Sequence changes in a three-helix-contact minibinder against an RHS repeat domain-containing protein

The target was the RHS repeat domain-containing protein from Escherichia coli; the chain used may be only one domain of it. Each round below made one or two replacements in the binder and compared the result with the parent sequence, meaning the best design up to that point. All structures and all binding outcomes described here were calculated by models, and nothing was measured in the laboratory.

Target sequence: VMGREHHTEYSGHDLPVKMRGPSGQSVRLQWQQHHKLSGIERAGTGAEGFRYDRHGNLLAWTDGNGVVWTMEYGPFDLPVARTDGEGHRWQYRYDKDTLQLTEVINPQGESYLYVLDN
Starting binder sequence: GIILRLRLRFRLKNKKNKKAAEVIENLFQVLYNMLFLKGLLSKEQLEELEQEFFEIIDMIAGESGGIDVEEAKKIIKEIIAEILKEQ

In silico complex, binder last:
Amino acid sequence: VMGREHHTEYSGHDLPVKMRGPSGQSVRLQWQQHHKLSGIERAGTGAEGFRYDRHGNLLAWTDGNGVVWTMEYGPFDLPVARTDGEGHRWQYRYDKDTLQLTEVINPQGESYLYVLDN
Amino acid sequence: GIILRLRLRFRLKNKKNKKAAEVIENLFQVLYNMLFLKGLLSKEQLEELEQEFFEIIDMIAGESGGIDVEEAKKIIKEIIAEILKEQ
């Protein structure tokens, strides 16, 4: 004990699942596959969620207001798209040889090109 | 790249409490994954997430001892600053 009142409950895999601080603040945590943080619940903010693919890339984030953000990944686990809760989609392209970002495409289809610095 | 170096740096400073350090590293990883959402997240959303993670870190450190809280919060601030960059 480090001199503050803290109360923590743990899962069968020794990950914290419920914590309460000395001011009465509380947090509940959820874990995917016993090792990746998949949920956070705090009073007053609603539940947050995180989902991952088998490679550990974040597939989706649900914020405390219920807004869902999604991600798509291509070869080498590079992000190729992200989508906000209203369906606005950004896309990303990369140089096949260097894997550096070369283009961002906004939801309207407009391209922003990046010049690779040699 | 940078996330691996930050996680290793934190892990080496906190070898005596590997379980608590591992939980905090998951917070770093979540924020690092959010770098791919740059431009979609408001400053207010990031500040709320930062405060949330600080509270989780404080609670973990209050139970576990031997966690470098200042280093953990510094790393979170570094990742948040990267997300907030507009260029």
């Amino acid at each position: 004990v480090m001199g503050r009142e803290h109360h923590t409950e743990y899962s069968g895999h020794d990950l914290p699942v419920k914590m309460r601080g000395p001011s009465g603040q509380s947090v509940r945590l959820q874990w995917q596959q016993h090792h990746k943080l998949s949920g956070i619940e705090r009073a007053g903010t609603g539940a947050e969620g995180f989902r991952y693919d088998r490679h550990g890339n974040l597939l989706a984030w649900t914020d405390g207001n219920g807004v869902v953000w999604t991600m798509e990944y291509g070869p080498f686990d590079l992000p190729v798209a992200r989508t906000d809760g209203e369906g606005h989609r950004w896309q990303y392209r990369y140089d096949k040889d260097t894997l550096q970002l070369t283009e961002v495409i906004n939801p309207q289809g407009e391209s922003y090109l990046y010049v690779l610095d040699n | 790249g940078i996330i691996l170096r930050l996680r290793l740096r934190f892990r080496l400073k906190n070898k005596k409490n590997k379980k608590a350090a591992e939980v905090i590293e998951n917070l770093f990883q979540v924020l690092y994954n959010m770098l791919f959402l740059k431009g979609l997240l408001s400053k207010e959303q990031l500040e709320e997430l930062e405060q949330e993670f600080f509270e989780i870190i404080d609670m973990i450190a209050g139970e576990s001892g031997g966690i470098d809280v200042e280093e953990a919060k510094k790393i979170i601030k570094e990742i948040i600053a990267e997300i907030l960059k507009e260029q």

The starting design was an 87-residue minibinder that met the target mainly through its second and third helices and the loop between them. The target offered a face built mostly of strands, rich in aromatic and greasy side chains, with a few charged residues among them. From helix 2 of the binder, Val23 and Asn26 met target Trp31, Val30 met target Leu37 and Phe50, Met34 met target Phe50 and Trp61, and Phe36 and Leu37 met target Met71. Leu40 and Leu41, in the loop, reached target Trp69. On helix 3, Glu52 and Glu55 formed salt bridges with target Arg42, while Ile56, Met59 and Ile60 covered target Met19, and Glu63 sat by target His6 and Thr8.

The first round combined L37Y, on helix 2, with E52L, on helix 3. Leu37 had rested on target Met71; Glu52 had touched target Ile40 and Arg42, with a salt bridge to the latter, but lay close to the like charge of target Glu48. The pair was predicted to leave binding about the same, so the parent sequence stood. Tyr37 kept Met71 and added Arg82, Leu52 kept only Arg42, and the whole pose shifted. Gains and losses may have offset each other, but the two replacements were not separated.

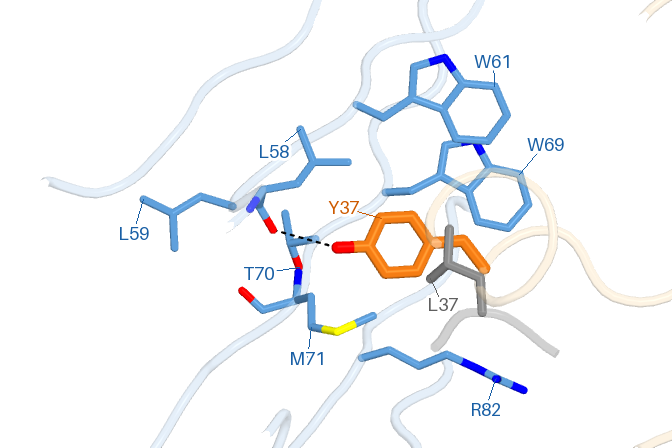
Close-up of L37Y with target residues Leu58, Leu59, Trp61, Trp69, Thr70, Met71 and Arg82; the old side chain is gray, the new one orange and the target blue. The close-ups each come from a single predicted structure, whose polar contacts are dashed; only those that persist from model to model count as bonds in the text.

Next came M59L, on helix 3. Met59 had lain against target Met19, Gln25 and Val27. The replacement was predicted to boost binding, and it was carried forward. Leu59 touched the same three residues, so the contacts themselves did not explain the gain. One possible reason is that leucine is the stiffer side chain and gives up less freedom when buried.

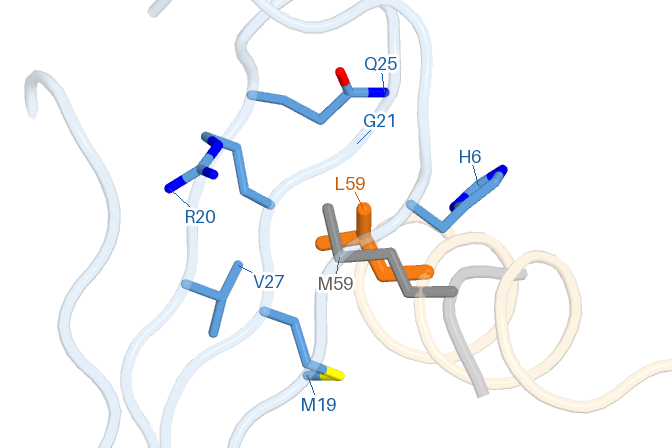
Close-up of M59L with target residues His6, Met19, Arg20, Gly21, Gln25 and Val27.

The third round joined N26Q and K38L, both on helix 2. Asn26 had touched target Trp31, and its side chain had hydrogen-bonded to the backbone of target His35; Lys38 had offered only a backbone hydrogen bond to target Arg82. Together they were predicted to bind more tightly than the parent sequence, and both were kept. Gln26 still met Trp31 but lost the hydrogen bond, and Leu38 made no steady contact of its own. Nearby, binder Phe36 gained Met71 and Arg82. The contacts gave no clear reason, and neither replacement could be credited alone.

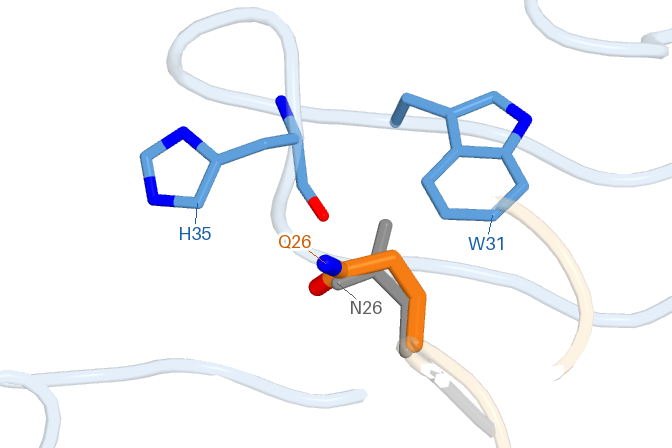
Close-up of N26Q with target residues Trp31 and His35.

E52M, on helix 3, was tried on its own. In the parent sequence Glu52 now touched target Arg42 and still sat near the like charge of target Glu48. The replacement was predicted to diminish binding greatly and was dropped. Met52 in fact touched more of the target, reaching Ile40, Arg42 and Glu48, so the contacts at this position did not account for the loss. Around it, binder Met34 lost target Leu58 and Phe36 lost Arg82.

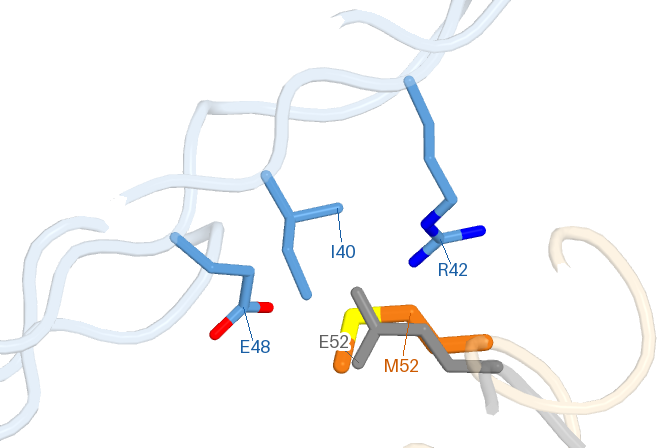
Close-up of E52M with target residues Ile40, Arg42 and Glu48.

L37Q returned to helix 2, where Leu37 had by then settled against target Leu58, Trp69 and Met71. This variant was predicted to bind far more weakly, and the parent sequence was retained. The side chain of Gln37 hydrogen-bonded to the backbone of target Leu58 but gave up its greasy contacts, and binder Phe36 also let go of Met71 and Pro79. A likely reason is that a polar amide is a poor substitute for leucine on such a hydrophobic patch.

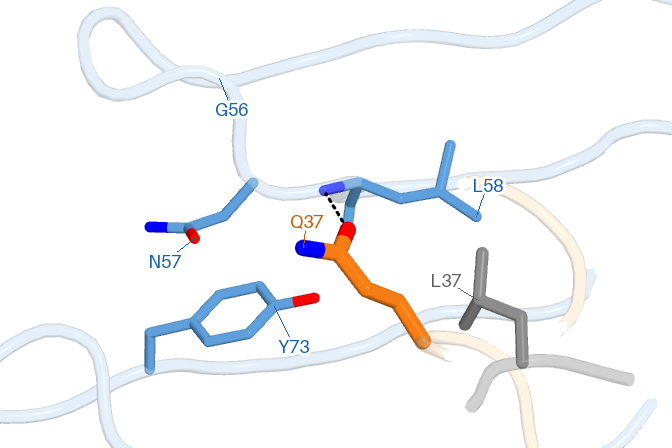
Close-up of L37Q, with the old binder laid onto the new pose, and target residues Gly56, Asn57, Leu58 and Tyr73.

In the following round the replacement was V23I, near the start of helix 2, where Val23 had touched target Pro16 and Trp31. Binding was predicted to be essentially unchanged, and the replacement was not adopted. Ile23 met the same two residues, and binder Gln26 picked up target His35. The extra carbon probably found little new surface to cover.

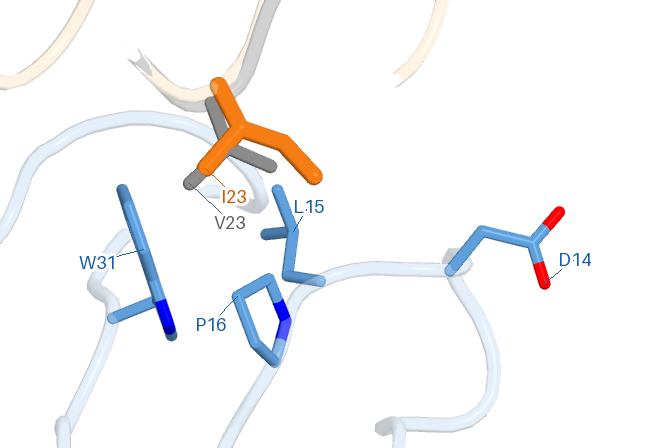
Close-up of V23I with target residues Asp14, Leu15, Pro16 and Trp31.

F36M, at the end of helix 2, was paired with L41P, in the loop. Phe36 had spread over target Met71, Pro79, Arg82 and Tyr92, with a backbone hydrogen bond to Arg82; Leu41 had touched target Trp61 and Trp69. The pair was predicted to boost binding and became part of the parent sequence. This happened although Met36 kept only slight contact with Met71 and Arg82, and Pro41 had no steady contact. Meanwhile binder Leu38 came to rest on Trp61 and Trp69, and Leu37 reached Thr70. The smaller neighbors may have let these leucines settle, but the two replacements were never tested apart.

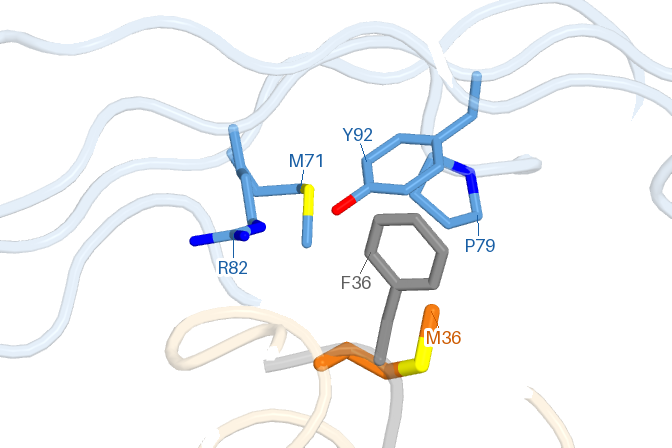
Close-up of F36M with target residues Met71, Pro79, Arg82 and Tyr92.

E52D then shortened the acidic side chain on helix 3 that touched target Arg42 close to target Glu48. It was predicted to bind much more weakly, and Glu52 stayed. Asp52 still touched Arg42 and even formed a salt bridge with it, so the listed contacts did not explain the drop. The one nearby loss was between binder Ile56 and target Val27.

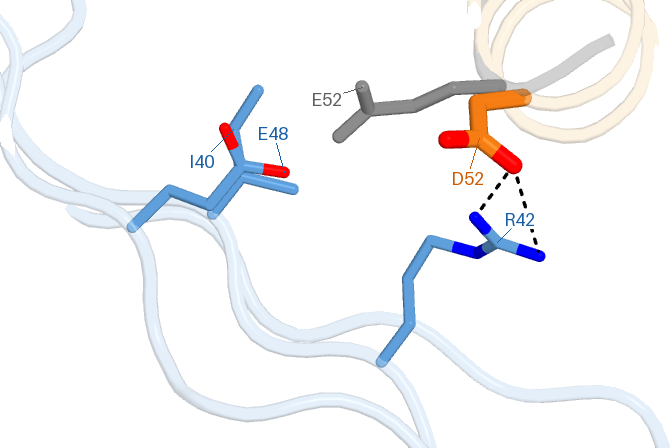
Close-up of E52D with target residues Ile40, Arg42 and Glu48.

L38H and E52L were made together. Leu38 had lain on target Trp61 and Trp69, with a backbone hydrogen bond to Arg82, and Glu52 had touched Arg42. The double variant was predicted to diminish binding and was set aside. His38 moved to target Tyr92 and Leu101, with its backbone hydrogen-bonded to Tyr92, while Leu52 touched Ile40, Arg42 and Glu48. Losing the tryptophans to a more polar ring may have contributed, though the share of each replacement was unknown.

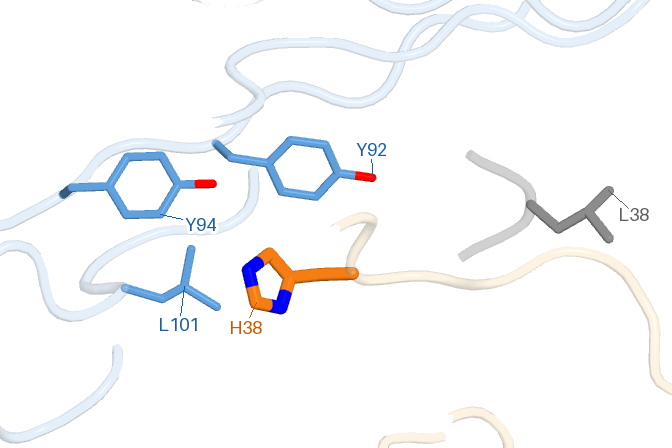
Close-up of L38H, with the old binder laid onto the new pose, and target residues Tyr92, Tyr94 and Leu101.

The next replacement was L59R, on helix 3. Leu59 had been nestled against target His6, Met19 and Val27. The variant was predicted to bind far more weakly and was rejected. The model could not place it reliably on the target, so no new contacts could be read. A long, positively charged side chain was probably unwelcome on that largely greasy surface.

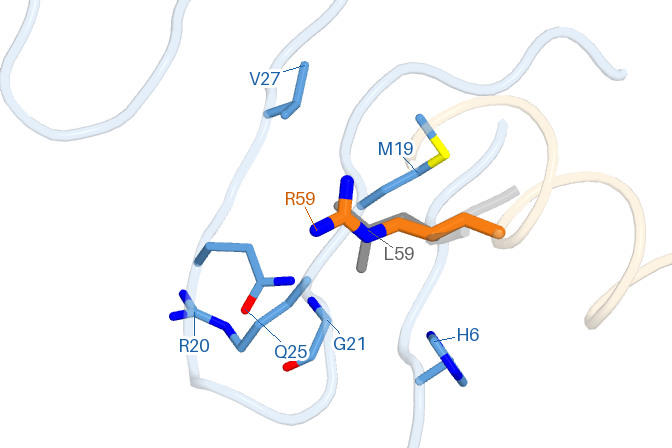
Close-up of L59R with target residues His6, Met19, Arg20, Gly21, Gln25 and Val27.

L38I, at the end of helix 2, was combined with G39A, in the loop beside it. Leu38 had touched target Trp61 and Trp69 and used its backbone to hydrogen-bond Arg82; Gly39 had only grazed Arg82. The pair was predicted to bind about as well as the parent sequence, which was left as it was. Ile38 kept every one of those contacts, and Ala39 touched Arg82 more firmly. Isoleucine is as greasy as leucine and nearly the same size, which fits the small effect.

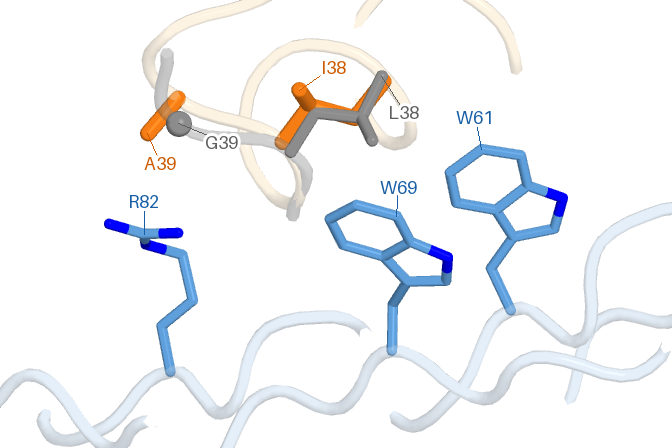
Close-up of L38I and G39A with target residues Trp61, Trp69 and Arg82.

L37M, on helix 2, was tried with G62Q, on helix 3. Leu37 had covered target Leu58, Trp61, Trp69, Thr70 and Met71, while Gly62 had made only slight contact with target His6. Predicted binding hardly moved, and neither replacement was kept. Met37 held most of the same patch, losing Trp61 and adding target Leu59 and Ala60. The side chain of Gln62 hydrogen-bonded to the backbone of target Arg20, though binder Glu63 lost His6. Methionine probably served because it, too, is flexible and greasy.

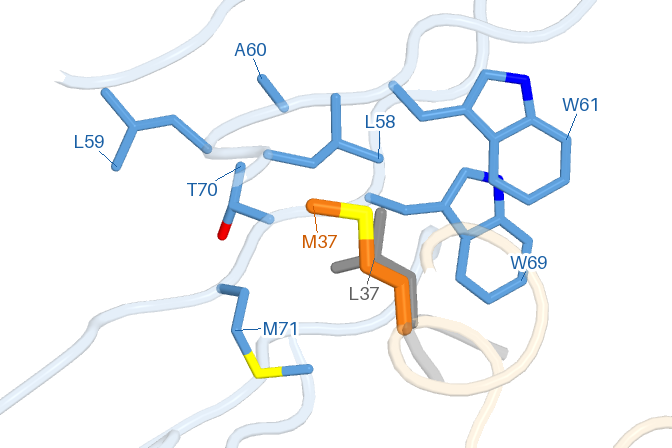
Close-up of L37M with target residues Leu58, Leu59, Ala60, Trp61, Trp69, Thr70 and Met71.

Another pair changed the same helix 2 position and the helix 3 position facing Met19: L37F and L59E. Leu37 had its broad contact from Leu58 to Met71, and Leu59 touched target His6, Met19 and Val27. This design was predicted to bind much more weakly and was discarded. Phe37 kept only Met71, and Glu59 made just faint contact around Met19 and Val27. A charge placed on greasy surface may explain part of the loss, but the effect of L37F could not be separated from it.

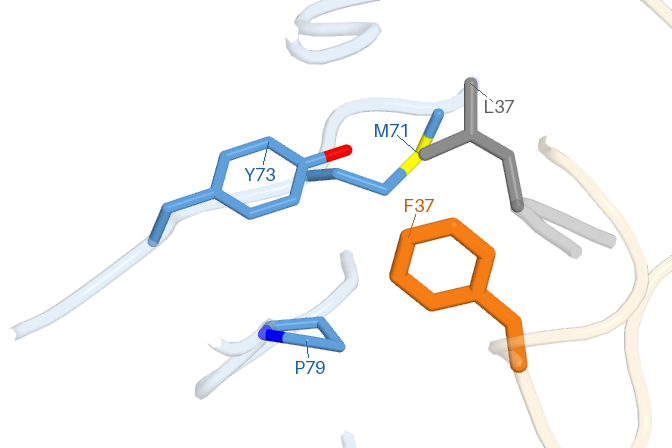
Close-up of L37F, with the old binder laid onto the new pose, and target residues Met71, Tyr73 and Pro79.

M34Q tested a polar side chain in the middle of the helix 2 contact, where Met34 had touched target Phe50 and Trp61. The change was predicted to make no real difference, and Met34 remained. Gln34 held both aromatic residues, although binder Lys19 lost its salt bridge with target Asp14. Glutamine is about as long as methionine, which may be why the contacts survived.

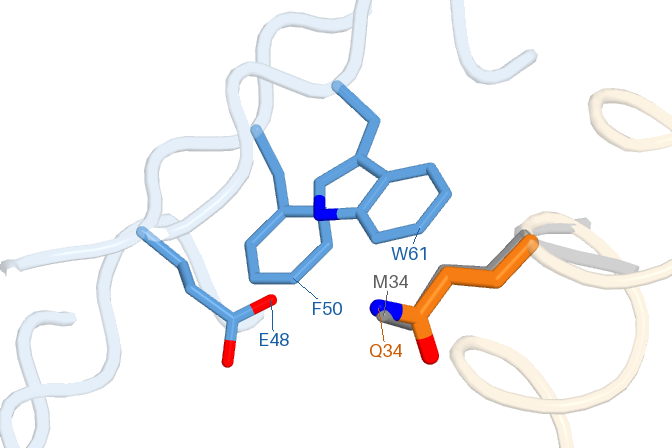
Close-up of M34Q with target residues Glu48, Phe50 and Trp61.

I60M, on helix 3, replaced a side chain that had touched target Met19. Binding was predicted to stay level, and the parent sequence was kept. Met60 met the same residue, and the side chain of the neighboring Glu63 gained a hydrogen bond to the backbone of target His7. One greasy side chain had stood in for another of similar size.

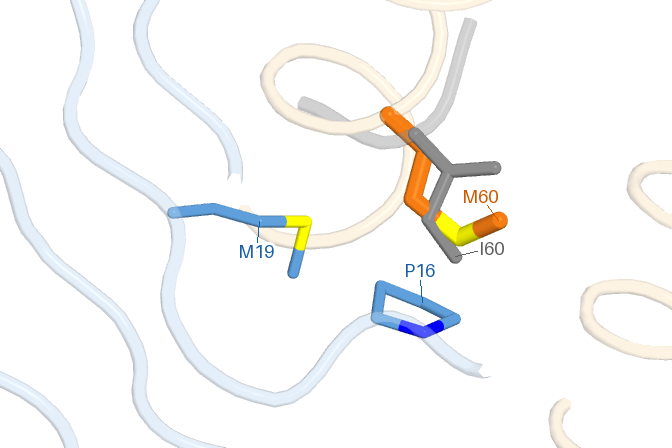
Close-up of I60M with target residues Pro16 and Met19.

L38E and E55W were introduced together, on helices 2 and 3. Leu38 had rested on target Trp61 and Trp69, and Glu55 had formed a salt bridge with target Arg42. The variant was predicted to bind far more weakly and went no further. It had no dependable modelled position on the target, so its contacts could not be described. Placing a negative charge against two tryptophans and removing one from beside an arginine both look unfavorable, but their effects were not separated.

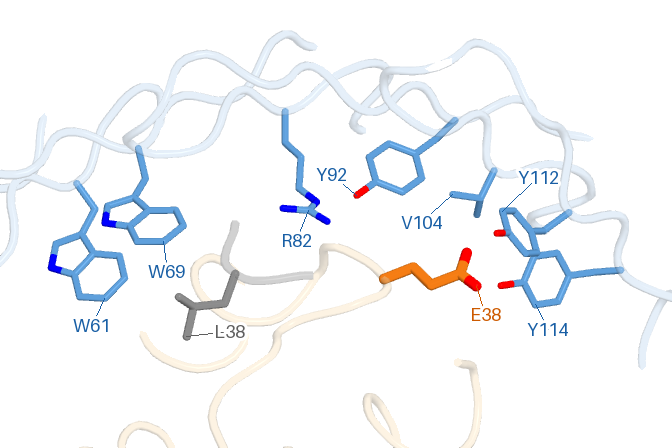
Close-up of L38E, with the variant laid onto the earlier design's pose, and target residues Trp61, Trp69, Arg82, Tyr92, Val104, Tyr112 and Tyr114.

V23A, on helix 2, was joined to E52D, on helix 3. Val23 had touched target Pro16 and Trp31, and Glu52 had touched Arg42. The pair was predicted to diminish binding, and the parent sequence stayed in place. Ala23 still reached both of its partners, and Asp52 again formed a salt bridge with Arg42. Since E52D alone had already been predicted to do great harm, the result did not show that V23A added any.

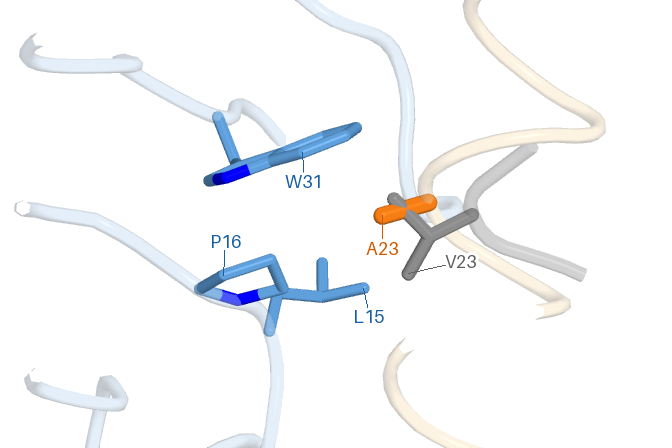
Close-up of V23A with target residues Leu15, Pro16 and Trp31.

E86L changed a residue near the end of helix 4 that had no steady contact with the target. Predicted binding was about the same, and the replacement was not taken up. Leu86 made no steady contact either, which fits a position away from the interface.

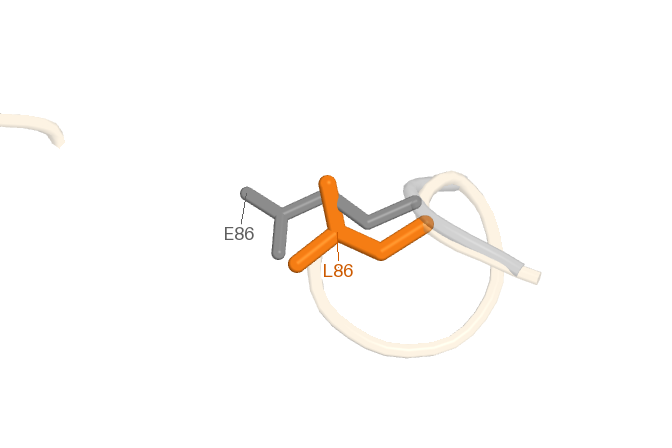
Close-up of E86L, where no target residue is close enough to be drawn.

The best design overall was therefore the parent sequence that had stood since F36M and L41P were added. It also carried M59L, N26Q and K38L, and it was predicted to bind much more tightly than the starting design, with a confidently modelled interface.

Final binder sequence: GIILRLRLRFRLKNKKNKKAAEVIEQLFQVLYNMLMLLGLPSKEQLEELEQEFFEIIDLIAGESGGIDVEEAKKIIKEIIAEILKEQ

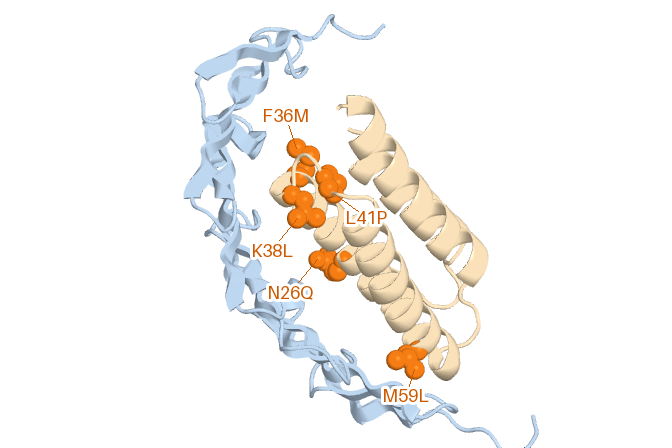
The whole final complex, with the target in pale blue, the binder in pale orange and the side chains that differ from the start shown as orange spheres.

Taken together, the predictions favored a binder that lays two greasy helix faces on this target and keeps acidic side chains beside Arg42. At position 37, which faces target Leu58, Trp61, Trp69, Thr70 and Met71, they favored leucine, with methionine tolerated alongside G62Q and tyrosine tolerated alongside E52L in the starting design. Glutamine there was strongly disfavored, and phenylalanine was never judged apart from L59E. At position 38, leucine or isoleucine suited target Trp61 and Trp69; histidine and glutamate appeared only in weaker pairs, so the case against them is suggestive.

At position 59, against target His6, Met19 and Val27, leucine was preferred to methionine. Arginine was strongly disfavored there, and glutamate fell in a pair that did equally badly, so charge is best avoided. Position 60, also on Met19, accepted isoleucine or methionine. Position 23, near Pro16 and Trp31, accepted valine or isoleucine, and position 34, on Phe50 and Trp61, accepted methionine or glutamine.

Position 52 called for the most caution. Glutamate was favored over both methionine and aspartate, yet the contacts did not say why, and leucine was seen only in pairs, one neutral and one weaker. A salt bridge to Arg42 at that position was therefore no guarantee of a better prediction. Glu55 also paired with Arg42, and Lys19 with Asp14. Keeping both is sensible, though neither was tested alone. The gains that came with N26Q and K38L, and with F36M and L41P, belong to the pairs. The latter pair also shows that large side chains touching the target are not always worth keeping: the prediction improved even as positions 36 and 41 gave up most of their own contact.